# Mutating an antibody Fv against an Acinetobacter excinuclease

The target was an excinuclease from Acinetobacter: MSIKNICIAFTLGLSGMASVQAADSMHQFNFKEAVDRAVADGVLDGSVKFYLAGTKSGGQILQKGLVTNKKTNGFGKSAENACDHVLRSALIQFQNTAKSRGANAVTNITSFYKSNETRSTTTYDCAKGTAVAGVTLKGDIAKL

The starting Fv, with each chain numbered sequentially: VH: QITLKESGPTLVKPTQTLTLTCTFSGFSLKDDLVEISWIRQPPGKALEWLASIIYELENYYNPSLKSRLTVTKDTSKNQVVLTMTNMDPVDTATYYCARYYTQDDLYWGQGTLVTVSS VL: DIQMTQSPSSLSTSVGDRVTITCRASQDISNFLAWYQQKPGKAPKLLIYDASKLPSGVASRFSGSGSGTDFTFTISSLQPEDVATYFCQQLYSPSLTFGQGTKLEIK

Predicted complex (target, then binder):
């Protein structure tokens, strides 16, 4: 439906120089550790559980393929710190959406930066430039 | 193959408004990591940052010049425009646009000298 | 605003000598500092990012060090083509600021 989400992502993948540039901007961080920190810090209330694709089976899927795309100011921040901050924003949106539908989980989570789906059982992708950090996640709202 | 080029008048009179256009290729402002900055350099002096446009975030302006500066974009034309009001001879400088992406990936235009005199 | 104070303002030395230039920030900027080389009539060229890292294609005689407020740029053995003005820049704040520059000449 939303063709606008696709059009830009492919400029990065066509050239060796663009590939090097995209690799320098793309980072992978541990997902479970980041979620656990967000719960420990009280940013997430723990009522909604988050599972990367391939790490949780079963349950009733209430909404499939929900995308959250969040960005934050990257100035003066490491990739790790900026990406941790912006992941929290994405997880808060997933938590709020799941709660509004009476759900207790978001499952089958993949990274979906510029509509490029990447599956990992341990990490999420984060784009970090000088001025901006961004996380895009795709997942299913579920009742486990 | 990433290029930026500044265009506009090379001579303006005091009190006039300067309008400069940065035209670029090889990337798009729709890329959410791209920052375009305007930077000037008076002859023989230090670089001075003027303004930046960052996709989906706020524009940023040099606080000492903010009342005189406006930056706008036209994503479909691959252009960023700087407007600077009430020009004065001290504003004589080479004006650059530059793309910042990651800390090691930045490109500068060739620059355009703007002379402010009667 | 973060002030960048660069020293010295000019330097004249011999081919093969070690060159050292410093920048001091008015507040802690972690490692968010870049060094540029600028030759007359040309746009600046990035030499060092994140205080100490070299982009691809930059000669290994250039180096940077420091974090917080005090930063150092070094040319280990000056070459004739290194005659230029050198600037630091902080990237900690969106209000980007530059050092005033160091003009490097060969005597």
């Amino acid at each position: 439906m939303s063709i606008k989400n696709i059009c830009i992502a492919f400029t990065l993948g066509l050239s060796g120089m663009a590939s090097v540039q995209a690799a320098d901007s793309m980072h992978q961080f541990n997902f479970k550790e980041a979620v656990d920190r967000a719960v420990a810090d009280g940013v997430l209330d723990g009522s909604v559980k988050f599972y990367l694709a391939g790490t949780k089976s079963g349950g009733q899927i209430l909404q499939k393929g929900l995308v959250t795309n969040k960005k934050t100011n990257g100035f003066g921040k490491s990739a790790e710190n900026a990406c941790d901050h912006v992941l929290r924003s994405a997880l808060i949106q997933f938590q709020n959406t799941a709660k509004s539908r009476g759900a207790n989980a978001v499952t089958n989570i993949t990274s979906f930066y510029k509509s490029n789906e990447t599956r990992s059982t341990t990490t999420y992708d984060c784009a970090k430039g000088t001025a901006v950090a961004g996380v895009t996640l795709k997942g299913d709202i579920a009742k486990l | 193959q990433i290029t930026l080029k500044e265009s506009g008048p090379t001579l303006v009179k005091p009190t006039q408004t300067l309008t400069l256009t940065c035209t670029f290729s090889g990337f798009s402002l729709k890329d959410d990591l791209v920052e375009i900055s305007w930077i000037r350099q008076p002859p023989g002096k230090a670089l001075e940052w003027l303004a930046s446009i960052i996709y989906e975030l706020e524009n940023y302006y040099n606080p000492s010049l903010k009342s005189r500066l406006t930056v706008t974009k036209d994503t479909s034309k691959n252009q960023v425009v700087l407007t600077m009001t009430n020009m004065d001879p001290v504003d004589t400088a080479t004006y650059y646009c530059a793309r910042y992406y990651t800390q090691d990936d930045l490109y500068w235009g060739q620059g355009t000298l703007v002379t402010v005199s009667s | 605003d973060i002030q960048m104070t660069q020293s010295p303002s000019s330097l004249s030395t011999s081919v093969g000598d070690r060159v050292t230039i410093t920048c001091r920030a008015s507040q802690d900027i972690s490692n968010f500092l870049a060094w540029y080389q600028q030759k007359p009539g040309k746009a600046p060229k990035l030499l060092i990012y994140d205080a100490s890292k070299l982009p691809s294609g930059v000669a290994s005689r250039f180096s940077g060090s420091g974090s917080g407020t005090d930063f150092t740029f070094t040319i280990s053995s000056l070459q004739p083509e290194d005659v230029a003005t050198y600037f630091c820049q902080q990237l900690y704040s969106p209000s980007l600021t530059f050092g005033q520059g160091t003009k490097l000449e060969i005597k």

All structures were computed, as was every verdict on whether a mutation strengthened, weakened or maintained binding; nothing was measured.

## 1. VH L106V

VH L106V, in CDR-H3, left predicted affinity about the same. Neither leucine nor the smaller valine made a lasting contact with the target. Elsewhere, VH D104 traded its closeness to the like-charged target D24 for contacts with target A22 and A23, and VH Y55 gained a backbone hydrogen bond with target K71. These adjustments brought no clear advantage, so the starting Fv remained the parent.

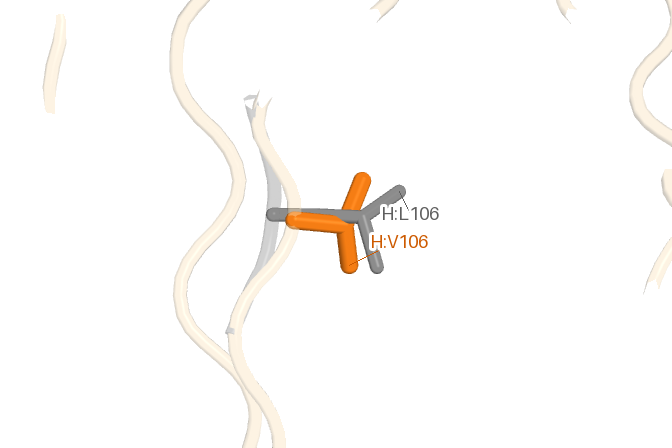
VH L106V, with the old side chain gray and the new one orange; target residues, blue in close-ups, were too distant to draw here. In every panel, a dashed line is a polar contact in that particular model; some don't hold up in repeat predictions, and the text doesn't count them.

## 2. VH L33V/VL L91F

With VH L33V/VL L91F, the modelled interaction got weaker. In the parent, VH L33 of CDR-H1 nestled against target A127, K128, G129 and V132, while VL L91 of CDR-L3 rested on target T130. The variant could not be placed reliably on the target. Valine may have been too short, or phenylalanine too bulky, but their effects could not be separated. Both were dropped.

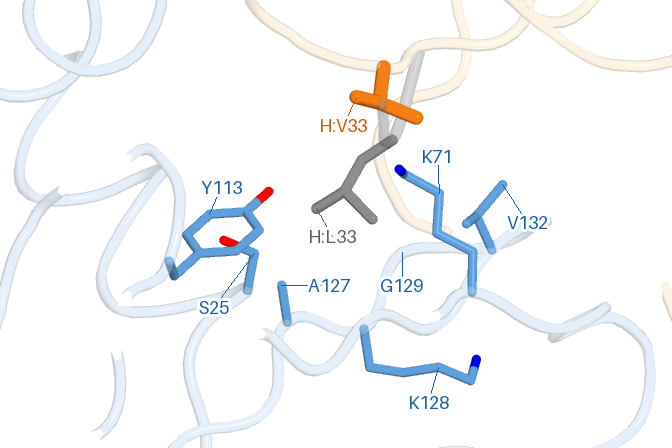
VH L33V overlaid on the parent's pose, among target residues including A127, K128, G129 and V132.

## 3. VH E56G

The CDR-H2 mutation VH E56G brought a large predicted loss and was discarded. The glutamate had formed a salt bridge with target K71, and no convincing binding mode emerged without it. Glycine removes the charge and makes a backbone more flexible, so the cost may have come from the missing ion pair, a looser loop, or both.

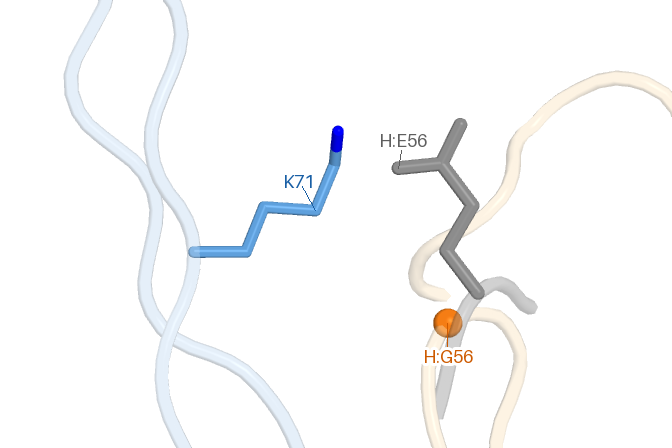
VH E56G overlaid on the parent's pose, beside target K71.

## 4. VH N59D/VL F32Y

Predicted affinity was higher with VH N59D/VL F32Y. In CDR-L1, the tyrosine ring lay against target G76 and K77 as phenylalanine had, and added hydrogen bonds to the backbone of target K77 and S78. VH position 59, in CDR-H2, made no consistent contact before or after. VH Y55 and D104 adjusted much as in step 1.

A hydroxyl suits a ring lying beside exposed loop backbone, so tyrosine offered a plausible explanation, although neither mutation was tested alone. The double mutant became the parent.

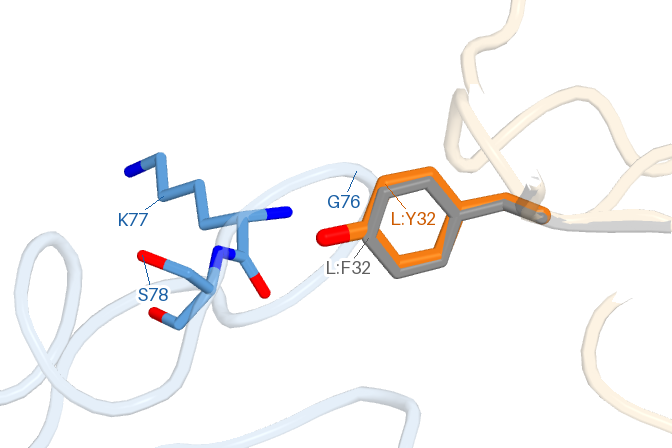
VL F32Y in the new pose, with target G76, K77 and S78.

## 5. VH L57Q

VH L57Q, in CDR-H2, was expected to hurt badly. Leucine had leaned on target K71 and V132, whereas the glutamine variant yielded no trustworthy complex. A valine and the hydrocarbon stem of a lysine offer a greasy surface, probably a poor partner for a polar amide. Leucine stayed.

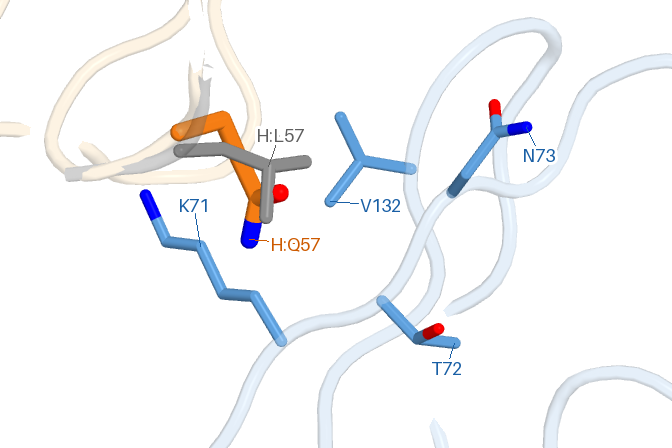
VH L57Q overlaid on the parent's pose, near target K71, T72, N73 and V132.

## 6. VH Y101H

A predicted loss followed VH Y101H in CDR-H3, so tyrosine was kept. This residue had hydrogen-bonded to target T130 through its backbone, and the variant's placement was uncertain. Histidine has the same backbone atoms, so those contacts did not explain the result. The larger ring may have helped to shape the loop.

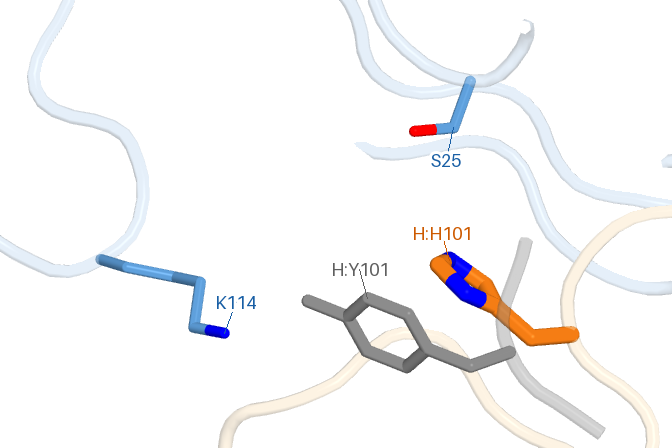
VH Y101H with target S25 and K114.

## 7. VL Y92W

VL Y92W, in CDR-L3, made the modelled interaction much weaker and was rejected. Tyrosine had sat against target G76, with their backbones hydrogen-bonded. With tryptophan, no dependable bound arrangement was found. Glycine allows a very close approach, and the bulkier indole may not have fitted so snug a spot.

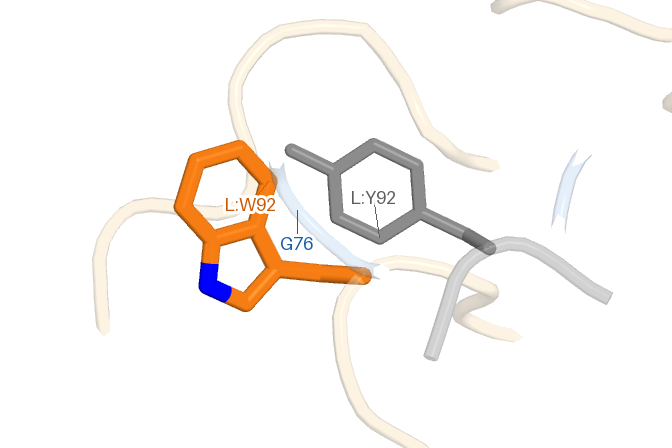
VL Y92W beside target G76.

## 8. VH E35Q

VH E35Q, in CDR-H1, was expected to help. Glutamate had touched target A131; glutamine kept that contact and also reached target F75. The side chains are similar in size, which suggested that a neutral amide suited this nonpolar patch better than a carboxylate, a costly group to bury. Although VH Y101 lost some of its hydrogen bonding to target T130, the variant became the parent.

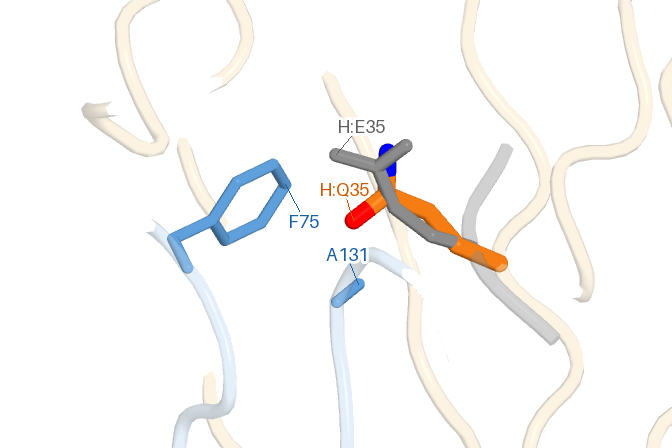
VH E35Q with target F75 and A131.

## 9. VH D105G

Predicted affinity was far lower after VH D105G in CDR-H3. Aspartate had rested against target K4, and the glycine variant could not be positioned with confidence. Removing an acidic side chain beside a lysine, or freeing the loop's backbone, could each have been responsible. The parent kept its aspartate.

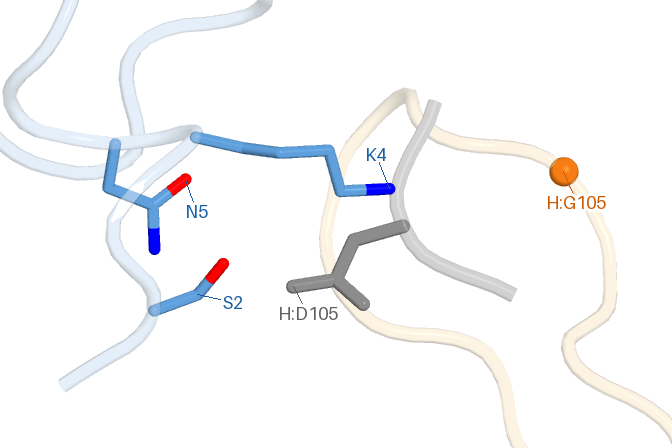
VH D105G overlaid on the parent's pose, near target S2, K4 and N5.

## 10. VH Q103P

VH Q103P, also in CDR-H3, produced a steep predicted loss and was set aside. Glutamine had made a backbone hydrogen bond with target T130, while the variant gave no credible complex to inspect. Proline lacks an amide hydrogen and restricts backbone angles, so it may have broken that bond or bent the loop out of position.

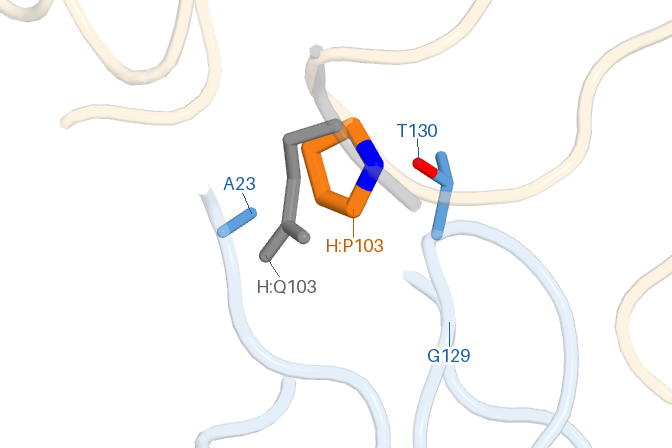
VH Q103P overlaid on the parent's pose, with target A23, G129 and T130.

## 11. VH L106V

Tried on the current parent, VH L106V gave a predicted gain and was carried forward. The position still had no stable contact with the target, but its CDR-H3 neighbours closed in on target K4: VH T102 gained a hydrogen bond, and VH D104 and D105 gained salt bridges.

Valine probably acted indirectly, through the loop's shape. It had made no clear difference in step 1, so its benefit appeared to depend on the mutations acquired since. A neutral mutation can be worth revisiting in a new background.

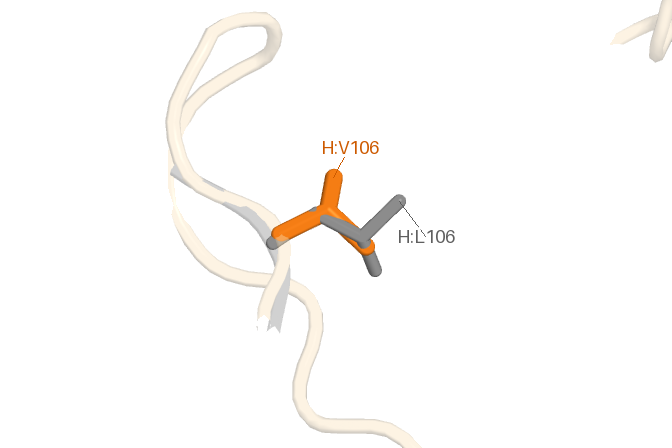
VH L106V, with no target residue near enough to be drawn.

## 12. VH Y55W/Q103R

The pair VH Y55W/Q103R lowered predicted affinity. Tryptophan preserved the backbone hydrogen bond from CDR-H2 to target K71. Arginine lost glutamine's bond to target T130 and put a positive charge near target K128. VH T102 and D104 also lost their links to target K4, and VH D32 no longer rested on target K71. Charge repulsion was a plausible cause, though tryptophan could have contributed. Neither mutation was kept.

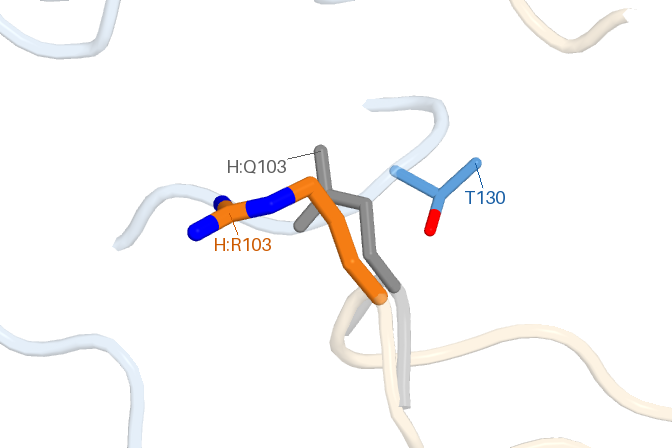
VH Q103R in the new pose, beside target T130.

## 13. VH T102I

The modelled interaction weakened sharply with VH T102I in CDR-H3. Threonine had hydrogen-bonded to target K4 and touched target A23 and S25; isoleucine retained only the S25 contact. The Fv shifted, with VH D32 switching its salt bridge from target K71 to K114 and VH D31 losing its own. The site seemed to need threonine's hydroxyl, its small size, or both, and the parent was retained.

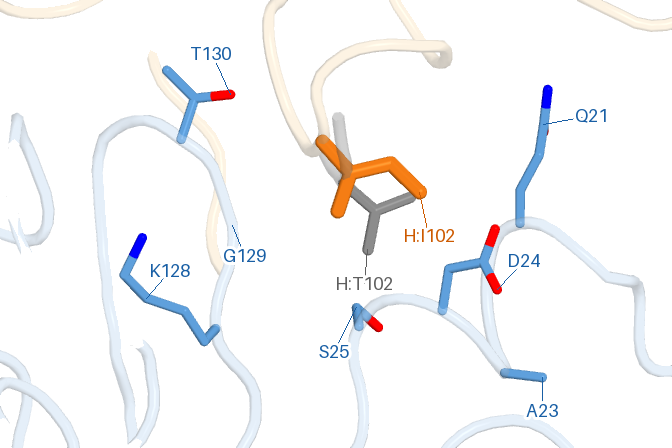
VH T102I among target residues including A23, D24, S25 and K128.

## 14. VH L33I/VL Y92P

VH L33I/VL Y92P was expected to hurt greatly and was not adopted. Isoleucine still met target A127, K128 and V132 but lost G129. Proline only grazed target F75 and G76, without tyrosine's backbone hydrogen bond. CDR-H1 also rearranged, gaining backbone bonds to target K71 while VH D31 and D32 lost their salt bridges. Either the altered branching or the rigid proline could have caused the damage.

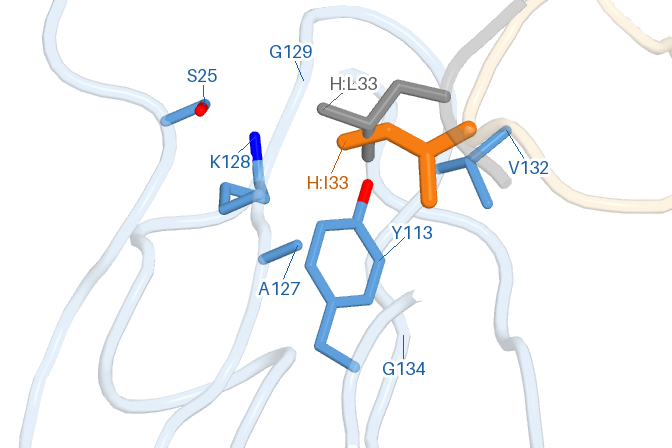
VH L33I among target residues including Y113, A127, K128, G129 and V132.

## The final design and what the predictions favored

The best design was the parent established in step 11: VH: QITLKESGPTLVKPTQTLTLTCTFSGFSLKDDLVQISWIRQPPGKALEWLASIIYELEDYYNPSLKSRLTVTKDTSKNQVVLTMTNMDPVDTATYYCARYYTQDDVYWGQGTLVTVSS VL: DIQMTQSPSSLSTSVGDRVTITCRASQDISNYLAWYQQKPGKAPKLLIYDASKLPSGVASRFSGSGSGTDFTFTISSLQPEDVATYFCQQLYSPSLTFGQGTKLEIK

It carried VH E35Q/N59D/L106V and VL F32Y. Its predicted affinity was far higher than that of the starting Fv, and its interface was modelled with moderate confidence.

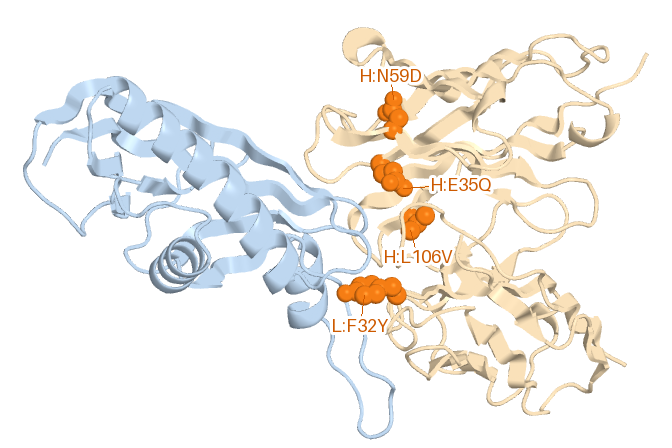
The final complex, with the target pale blue, the Fv pale orange and the mutated side chains as orange spheres.

The predictions favored uncharged side chains against the target's nonpolar surface: leucine at VH 33 and 57 around target V132, and glutamine at VH 35 beside target F75 and A131. They favored acids facing the target's lysines, with VH D31 at K114, VH D32 at K71, and VH D104 and D105 at K4. VH E56 was also worth keeping, although its salt bridge was not among the final contacts.

Along the target's loops, the preferred residues combined close fit with hydrogen bonding: VL Y32 and Y92 around target G76 and K77, VH Y101 and Q103 at target T130, and the small, polar VH T102 beside target S25 and K4. Valine at VH 106 appeared to support this arrangement indirectly.

The predictions disfavored glycine in place of contacting acids, a polar residue at VH 57, histidine at VH 101, isoleucine at VH 102, proline at VH 103 and tryptophan at VL 92. Less certainly, because they were tested only alongside other mutations, they also argued against beta-branched residues at VH 33, proline at VL 92 and a positive charge near target K128.